Researcher: The target is the bacterial thiamine biosynthesis protein ThiS: MNAKTIGIILNGSEIHLKSNSLKELIDSLNLSEARFAVEINREIVPKSQIDNYTLNDKDEVEIVIAVGGG

The starting nanobody, numbered sequentially along its chain, is: EVQLVESGGGLVQAGGSLRLFCAASGFASNPYLAAWLRQAPGKRREWVATIFGNGILVYADSVKDRFTISRDNAKNTVSLQMNSLKPEDTAIYFCARLGIPAGSRPGTLSMYWGQGTQVTVSS

Predicted complex (target, then binder):
């Protein structure tokens, strides 16, 4: 069921992922303690949709982090 | 200012091993992800390996089982252990890091790159 690695553009740079799950990408970055927003292909993905969002090869993913909430 | 400095490159015989290091400074936190990429003469830059903030590792098929990415958060370094080297591994190796500069404003998350270190594998 799991796809092979996919390549995405994350904040301007190509990286490869083990999974097409946006949730798994976000979890892997350890962003749980930060406020963040996600845009994919220039469209905002609300946090409520992250758990079920499926990434496609070459998707352009932009993550914005609010620093200073500490 | 942020800085990534690769080291450990050099000339090595086929079948040999080499360990690359990427030293980071000027970042606000540990990396959200770090990666190695390489560029061989006349070729496009290709992705080699990624280590994510939670410790997950991903490798390109061409280097799987021969290369190991690792990090040392206390020393703020990321390493690439390269074993069973082949002439096809000859390239400039770059480290990359997804991070935020120390003292920066919110929303400045970016991918940062080092200058590269040359690895030459002779037959």
């Amino acid at each position: 069921m799991n796809a092979k690695t996919i390549g995405i553009i994350l904040n301007g740079s190509e990286i490869h992922l083990k999974s097409n799950s946006l949730k798994e990408l976000i979890d892997s970055l350890n962003l749980s303690e930060a406020r963040f927003a996600v845009e994919i292909n220039r469209e905002i993905v609300p946090k409520s949709q992250i758990d079920n969002y499926t990434l496609n090869d070459k998707d352009e993913v932009e993550i914005v982090i609010a620093v200073g909430g500490g | 200012e942020v800085q990534l400095v690769e080291s450990g490159g050099g000339l090595v015989q086929a079948g040999g091993s080499l360990r690359l290091f990427c030293a980071a400074s000027g970042f606000a936190s540990n990396p959200y992800l770090a990666a190695w990429l390489r560029q061989a003469p006349g070729k496009r830059r290709e992705w080699v390996a990624t280590i994510f903030g939670n410790g997950i590792l991903v490798y390109a098929d061409s280097v799987k089982d021969r290369f190991t990415i690792s990090r040392d958060n206390a020393k703020n370094t990321v390493s690439l252990q390269m074993n069973s080297l082949k002439p096809e591994d000859t390239a400039i190796y770059f480290c990359a890091r997804l991070g935020i500069p120390a003292g920066s404003r919110p929303g400045t998350l970016s991918m940062y790159w080092g200058q590269g270190t040359q690895v030459t594998v002779s037959s």

Modeller: All structures here are computed, so every effect on binding is a prediction rather than a measurement.

Researcher: The first design makes the binder edits L33M and G53I. L33 rests against target I15 and L29, while G53's backbone hydrogen-bonds to target S28 and N30. What happens?

Modeller: It ties with the start by the score, so the start remains the parent. M33 keeps both contacts, and I53 trades the hydrogen bonds for packing against target L29 and N30, possibly an even exchange.

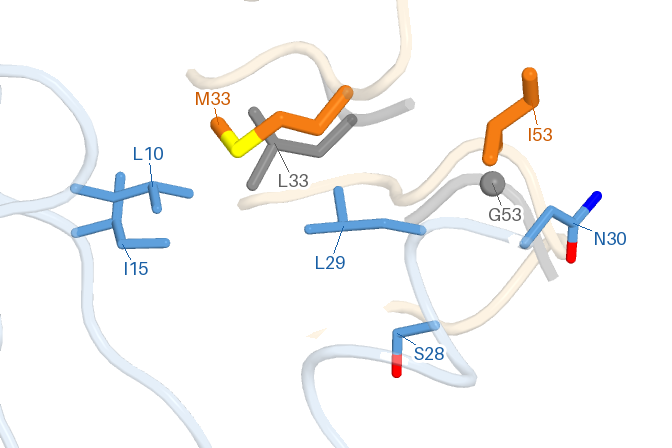
L33M and G53I near target I15, S28, L29 and N30, with old side chains gray, new ones orange and target residues blue. Each close-up shows one of several predicted models, with close polar atoms joined by dashes; a bond that most other predictions lack is treated as absent in the text.

Researcher: What about P106W and G107F in CDR3? P106 lies against target V67, and G107 grazes target I65.

Modeller: The score is about level, and the parent stays. W106 spreads over target R35, V64, I65 and A66, while binder R105, F107 and L109 gain backbone hydrogen bonds to target V67, I65 and I63, respectively. The contacts don't explain why this brings no gain.

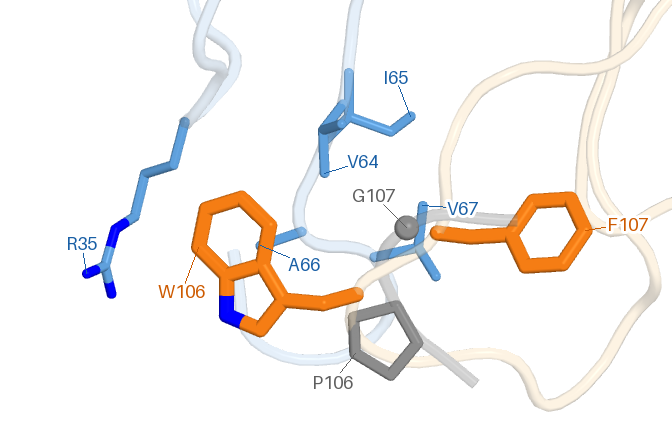
P106W and G107F beside target R35 and V64 through V67.

Researcher: And S110D with M111T? S110 brushes target N11, and M111 sits against target S13.

Modeller: That design is far inferior by the score, with no reliable placement on the target. Threonine may lack methionine's reach, or aspartate's charge may be costly at the interface.

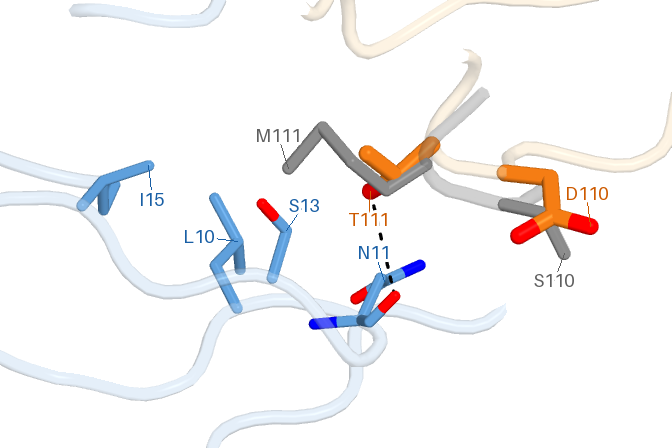
M111T and S110D with target L10, N11, S13 and I15.

Researcher: How do L33S and T50V fare? L33 contacts target I15 and L29, while T50 just reaches target H16.

Modeller: By the score they are far inferior, and the binding mode is uncertain. Since methionine is tolerated at binder position 33, small, polar serine plausibly leaves a hydrophobic patch uncovered, though T50V may contribute.

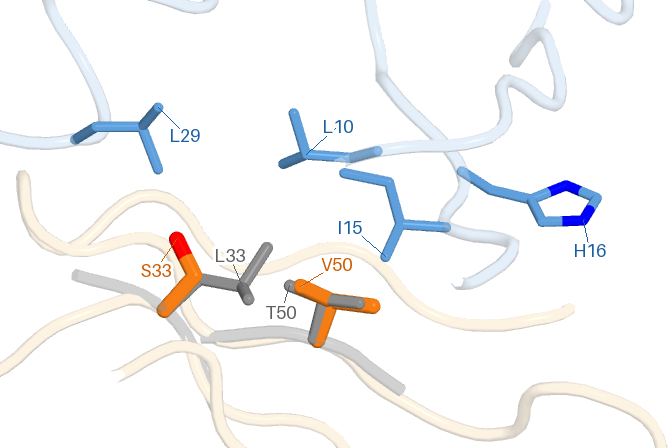
L33S and T50V laid onto the parent's pose, near target I15, H16 and L29.

Researcher: Take F52Y and G53S in CDR2. F52 nestles among target I15, L17, S28 and L29, and G53 bonds to target S28 and N30.

Modeller: The pair is inferior by the score and has no dependable pose. Tyrosine's hydroxyl may fit poorly in that largely nonpolar site, or serine may disturb the turn.

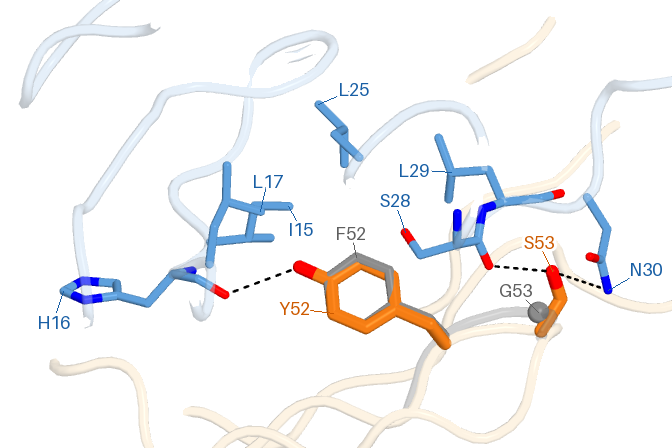
F52Y and G53S among target I15, L17, S28, L29 and N30.

Researcher: What of Y32N, T50I and L109K? Y32 covers target L29, L31 and I65, and T50 skims target H16. L109 meets target I63 and I65, with a backbone hydrogen bond to target N11.

Modeller: The result is far inferior by the score, and its position is unresolved. A likely cost is putting an amide and a charge against hydrocarbon side chains, which cannot replace their bonds to water.

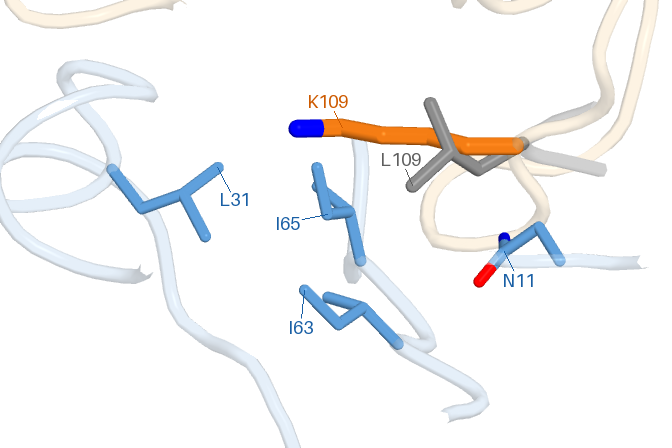
L109K laid onto the parent's pose, near target N11, L31, I63 and I65.

Researcher: Suppose the edits are L109T and M111S, where the old residues contact target N11, I63, I65 and S13.

Modeller: This is also far inferior by the score, without a trustworthy pose. Both edits shorten nonpolar side chains and add hydroxyls, suggesting that this end of CDR3 needs hydrophobic bulk.

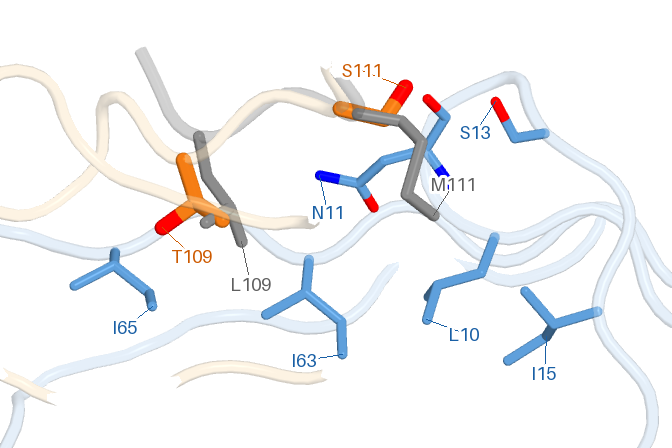
L109T and M111S laid onto the parent's pose, near target N11, S13, I63 and I65.

Researcher: How about F52H, I56D and L98H? F52 occupies the site around target I15 and L29, I56 leans on target K18, and L98 touches target L10 and N11.

Modeller: They are inferior by the score, and no clear arrangement emerges. Aspartate could in principle pair with target K18, but losing three hydrophobic side chains probably outweighs any such attraction.

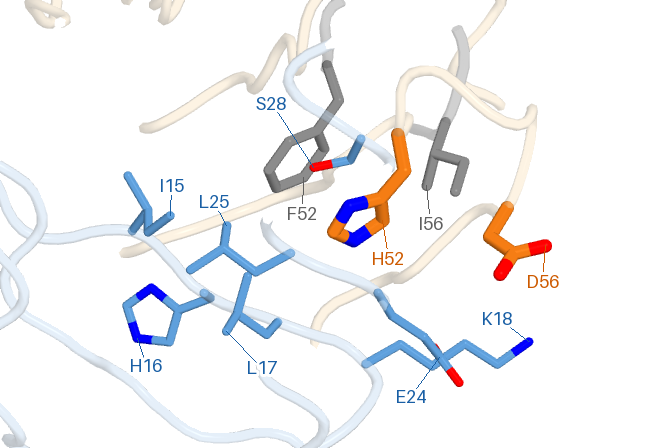
F52H and I56D with target I15, L17, K18 and S28.

Researcher: What do S104P and P106S do? S104 has no lasting target contact, and P106 rests on target V67.

Modeller: This design is superior by the score and becomes the parent. P104 makes no steady contact either, and S106 only grazes target V67. Contacts don't explain the gain; moving the proline might favor a useful CDR3 shape.

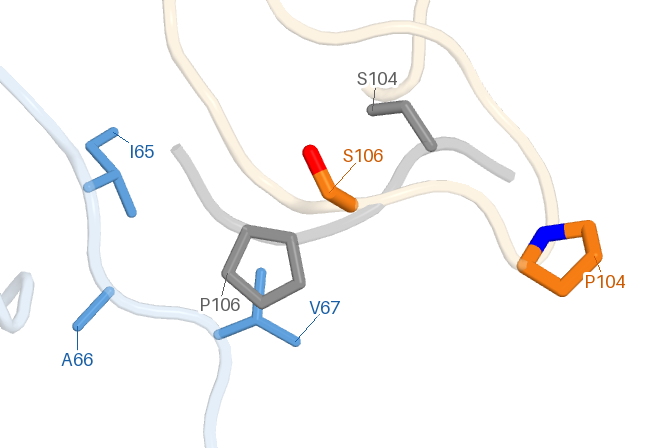
P106S and S104P near target I65, A66 and V67.

Researcher: From that parent, consider N54I, L98Q and S110T. N54 touches target S28 and shares a backbone hydrogen bond with it. L98 contacts target N11, which S110 brushes.

Modeller: The combination is far inferior by the score, with no credible pose. Branched isoleucine may strain the CDR2 turn, or glutamine may be too polar to replace leucine.

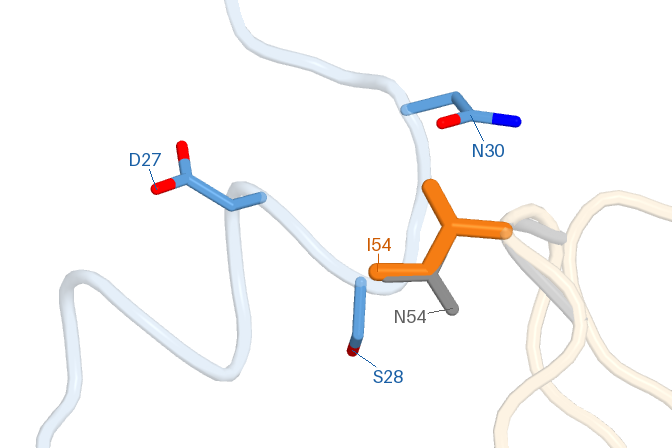
N54I laid onto the parent's pose, beside target D27, S28 and N30.

Researcher: And A34S, G53I and V58N? A34 has no regular target partner, G53 bonds to target S28 and N30, and V58 lies against target K18.

Modeller: Superior by the score, this becomes the parent. I53 packs against target L29 and N30, N58 stays against target K18, and binder L33 loses target I15. G53I brings no gain alongside L33M, so the benefit may depend on its companions here.

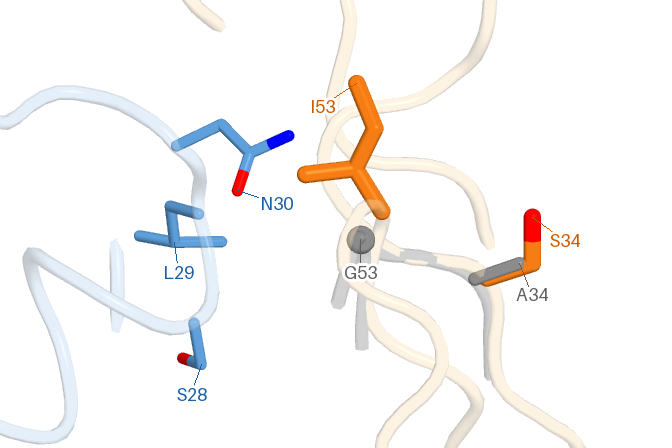
G53I and A34S with target S28, L29 and N30.

Researcher: What follows from Y32G and L98N? Y32 spans target L29, L31 and I65, and L98 meets target N11.

Modeller: The design is far inferior by the score and cannot be placed with confidence. Removing the ring probably uncovers hydrophobic target surface, while asparagine makes another nonpolar position polar.

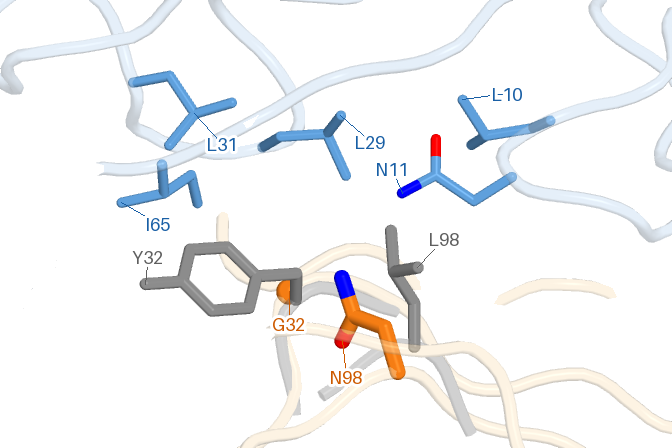
Y32G and L98N laid onto the parent's pose, near target N11, L29, L31 and I65.

Researcher: How do N54Y and L109F compare? N54 has its backbone bond to target S28; L109 has one to target N11 and touches target I63 and I65.

Modeller: By the score, they are inferior. Y54 contacts and hydrogen-bonds to target N30, F109 keeps both isoleucines, and binder L98 gains target L29. Both original backbone bonds disappear, so the larger rings may shift the loops.

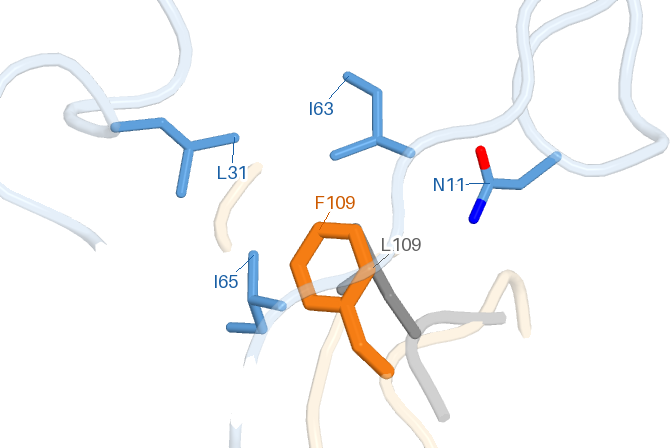
L109F beside target N11, L31, I63 and I65.

Researcher: What about I56E and S110G? In this parent, I56 only skims target S28, and S110 skims target N11.

Modeller: The pair is superior by the score and is carried forward. Both contacts remain faint, but binder L98 gains target L29 and binder M111 gains target L10. Glycine may let CDR3 settle closer, though glutamate's contribution cannot be separated.

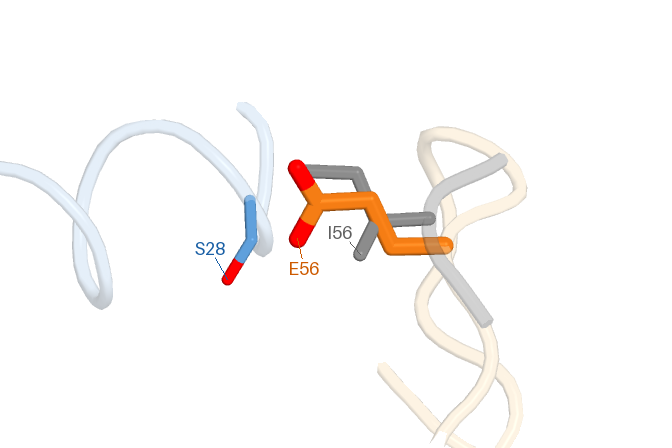
I56E beside target S28.

Researcher: Consider Y32L and R105W. Y32 now touches target L31 and I65, while R105 has no consistent contact.

Modeller: The score is essentially unchanged, so the parent stays. L32 contacts target L29 and L31, and W105 finds no steady partner. A sizeable aliphatic side chain seems able to stand in for tyrosine.

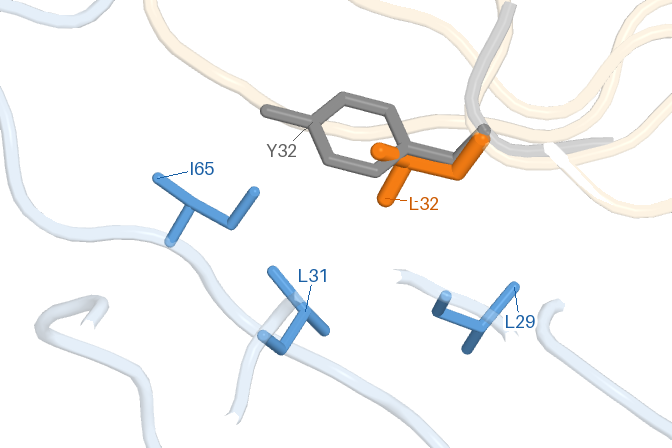
Y32L with target L29, L31 and I65.

Researcher: And N54H with E56R? N54 is backbone-bonded to target S28, which E56 lightly touches.

Modeller: That is far inferior by the score. H54 hydrogen-bonds to target N30, and R56 forms a salt bridge with target E24 and a hydrogen bond to target S28. However, position 54's backbone bond vanishes, as does binder L57's to target K18. The new interactions apparently cannot compensate.

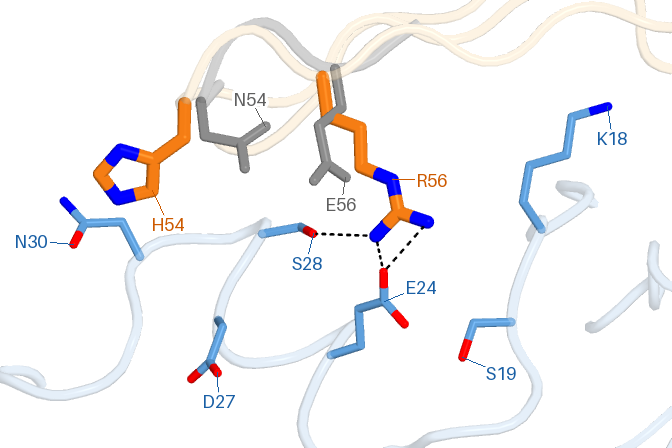
N54H and E56R among target K18, E24, S28 and N30.

Researcher: What happens with N54Y and L98T? N54 pairs with target S28, and L98 now contacts target N11 and L29.

Modeller: They prove far inferior by the score, leaving the pose uncertain. N54Y accompanies a smaller loss with L109F, which hints that threonine's shorter reach adds harm, although the parents differ.

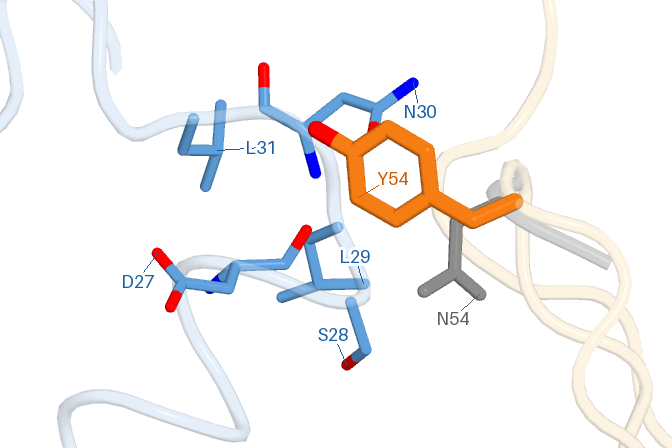
N54Y laid onto the parent's pose, near target D27 through L31.

Researcher: How about Y32K and N54S? Y32 lies on target L31 and I65, and N54 on target S28.

Modeller: This design is inferior by the score. K32 touches target L29 and L31 and bonds to the former's backbone. S54 keeps the backbone bond to target S28 and adds a side-chain one. Binder L98 swaps target L29 for L10, which binder M111 loses. That repacking, or a charge beside leucines, may be the cost.

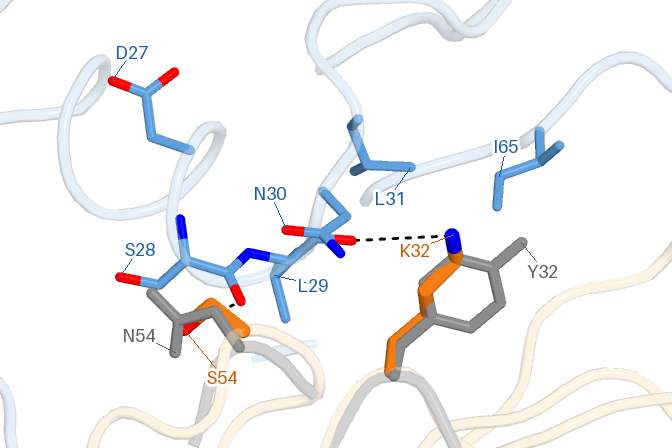
Y32K and N54S with target S28, L29, L31 and I65.

Researcher: And N54D, E56Q and L98I? N54 bonds to target S28, E56 grazes it, and L98 meets target N11 and L29.

Modeller: By the score these are far inferior, with no reliable pose. Aspartate might be repelled by nearby target D27, and isoleucine's branching might not fit where leucine does.

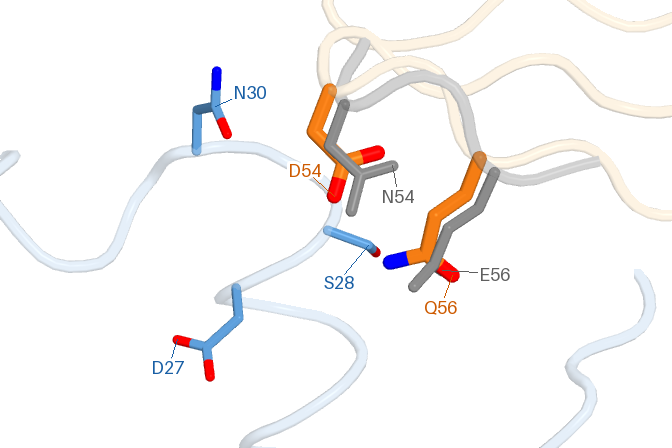
N54D and E56Q near target D27, S28 and N30.

Researcher: Which design is best overall?

Modeller: The one carrying A34S, G53I, I56E, V58N, S104P, P106S and S110G. It is far superior to the start by the score, with a confidently predicted interface: EVQLVESGGGLVQAGGSLRLFCAASGFASNPYLSAWLRQAPGKRREWVATIFINGELNYADSVKDRFTISRDNAKNTVSLQMNSLKPEDTAIYFCARLGIPAGPRSGTLGMYWGQGTQVTVSS

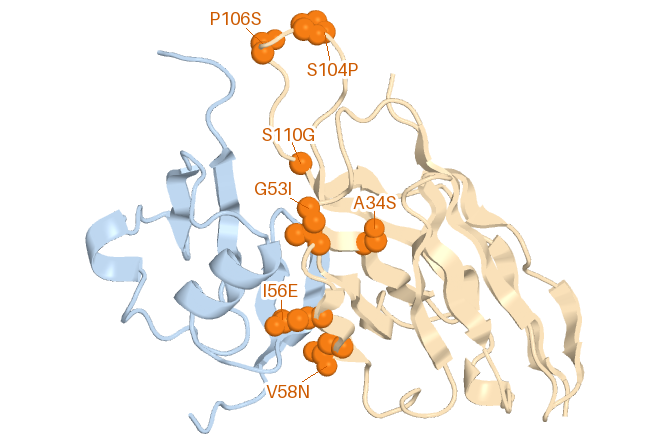
The final complex, with the target pale blue, the binder pale orange and side chains that differ from the start as orange spheres.

Researcher: What does this target want from a binder?

Modeller: The predictions favor hydrophobic coverage. Binder L33, F52, I53 and L98 gather around target L29. Binder Y32 covers target L31 and I65, binder L109 covers target I63 and I65, and binder M111 reaches target L10, N11 and S13. In the binder's framework, W47 rests on target I15 and H16, and W113 on target G12 and S13.

They also favor CDR2 hydrogen bonds involving the backbone: binder N54 to target S28, binder L57 to target K18, and binder N58 to target H16. Keeping binder N54 and L98 looks safest, since every design replacing either is inferior, though always with other edits present. Leucine at binder position 32 and methionine at 33 appear tolerated, and every gain includes an edit at a position with little target contact.

The predictions argue against small, polar or charged replacements at the main hydrophobic positions, and against adding contacts at the expense of the backbone bonds from binder N54 and L57.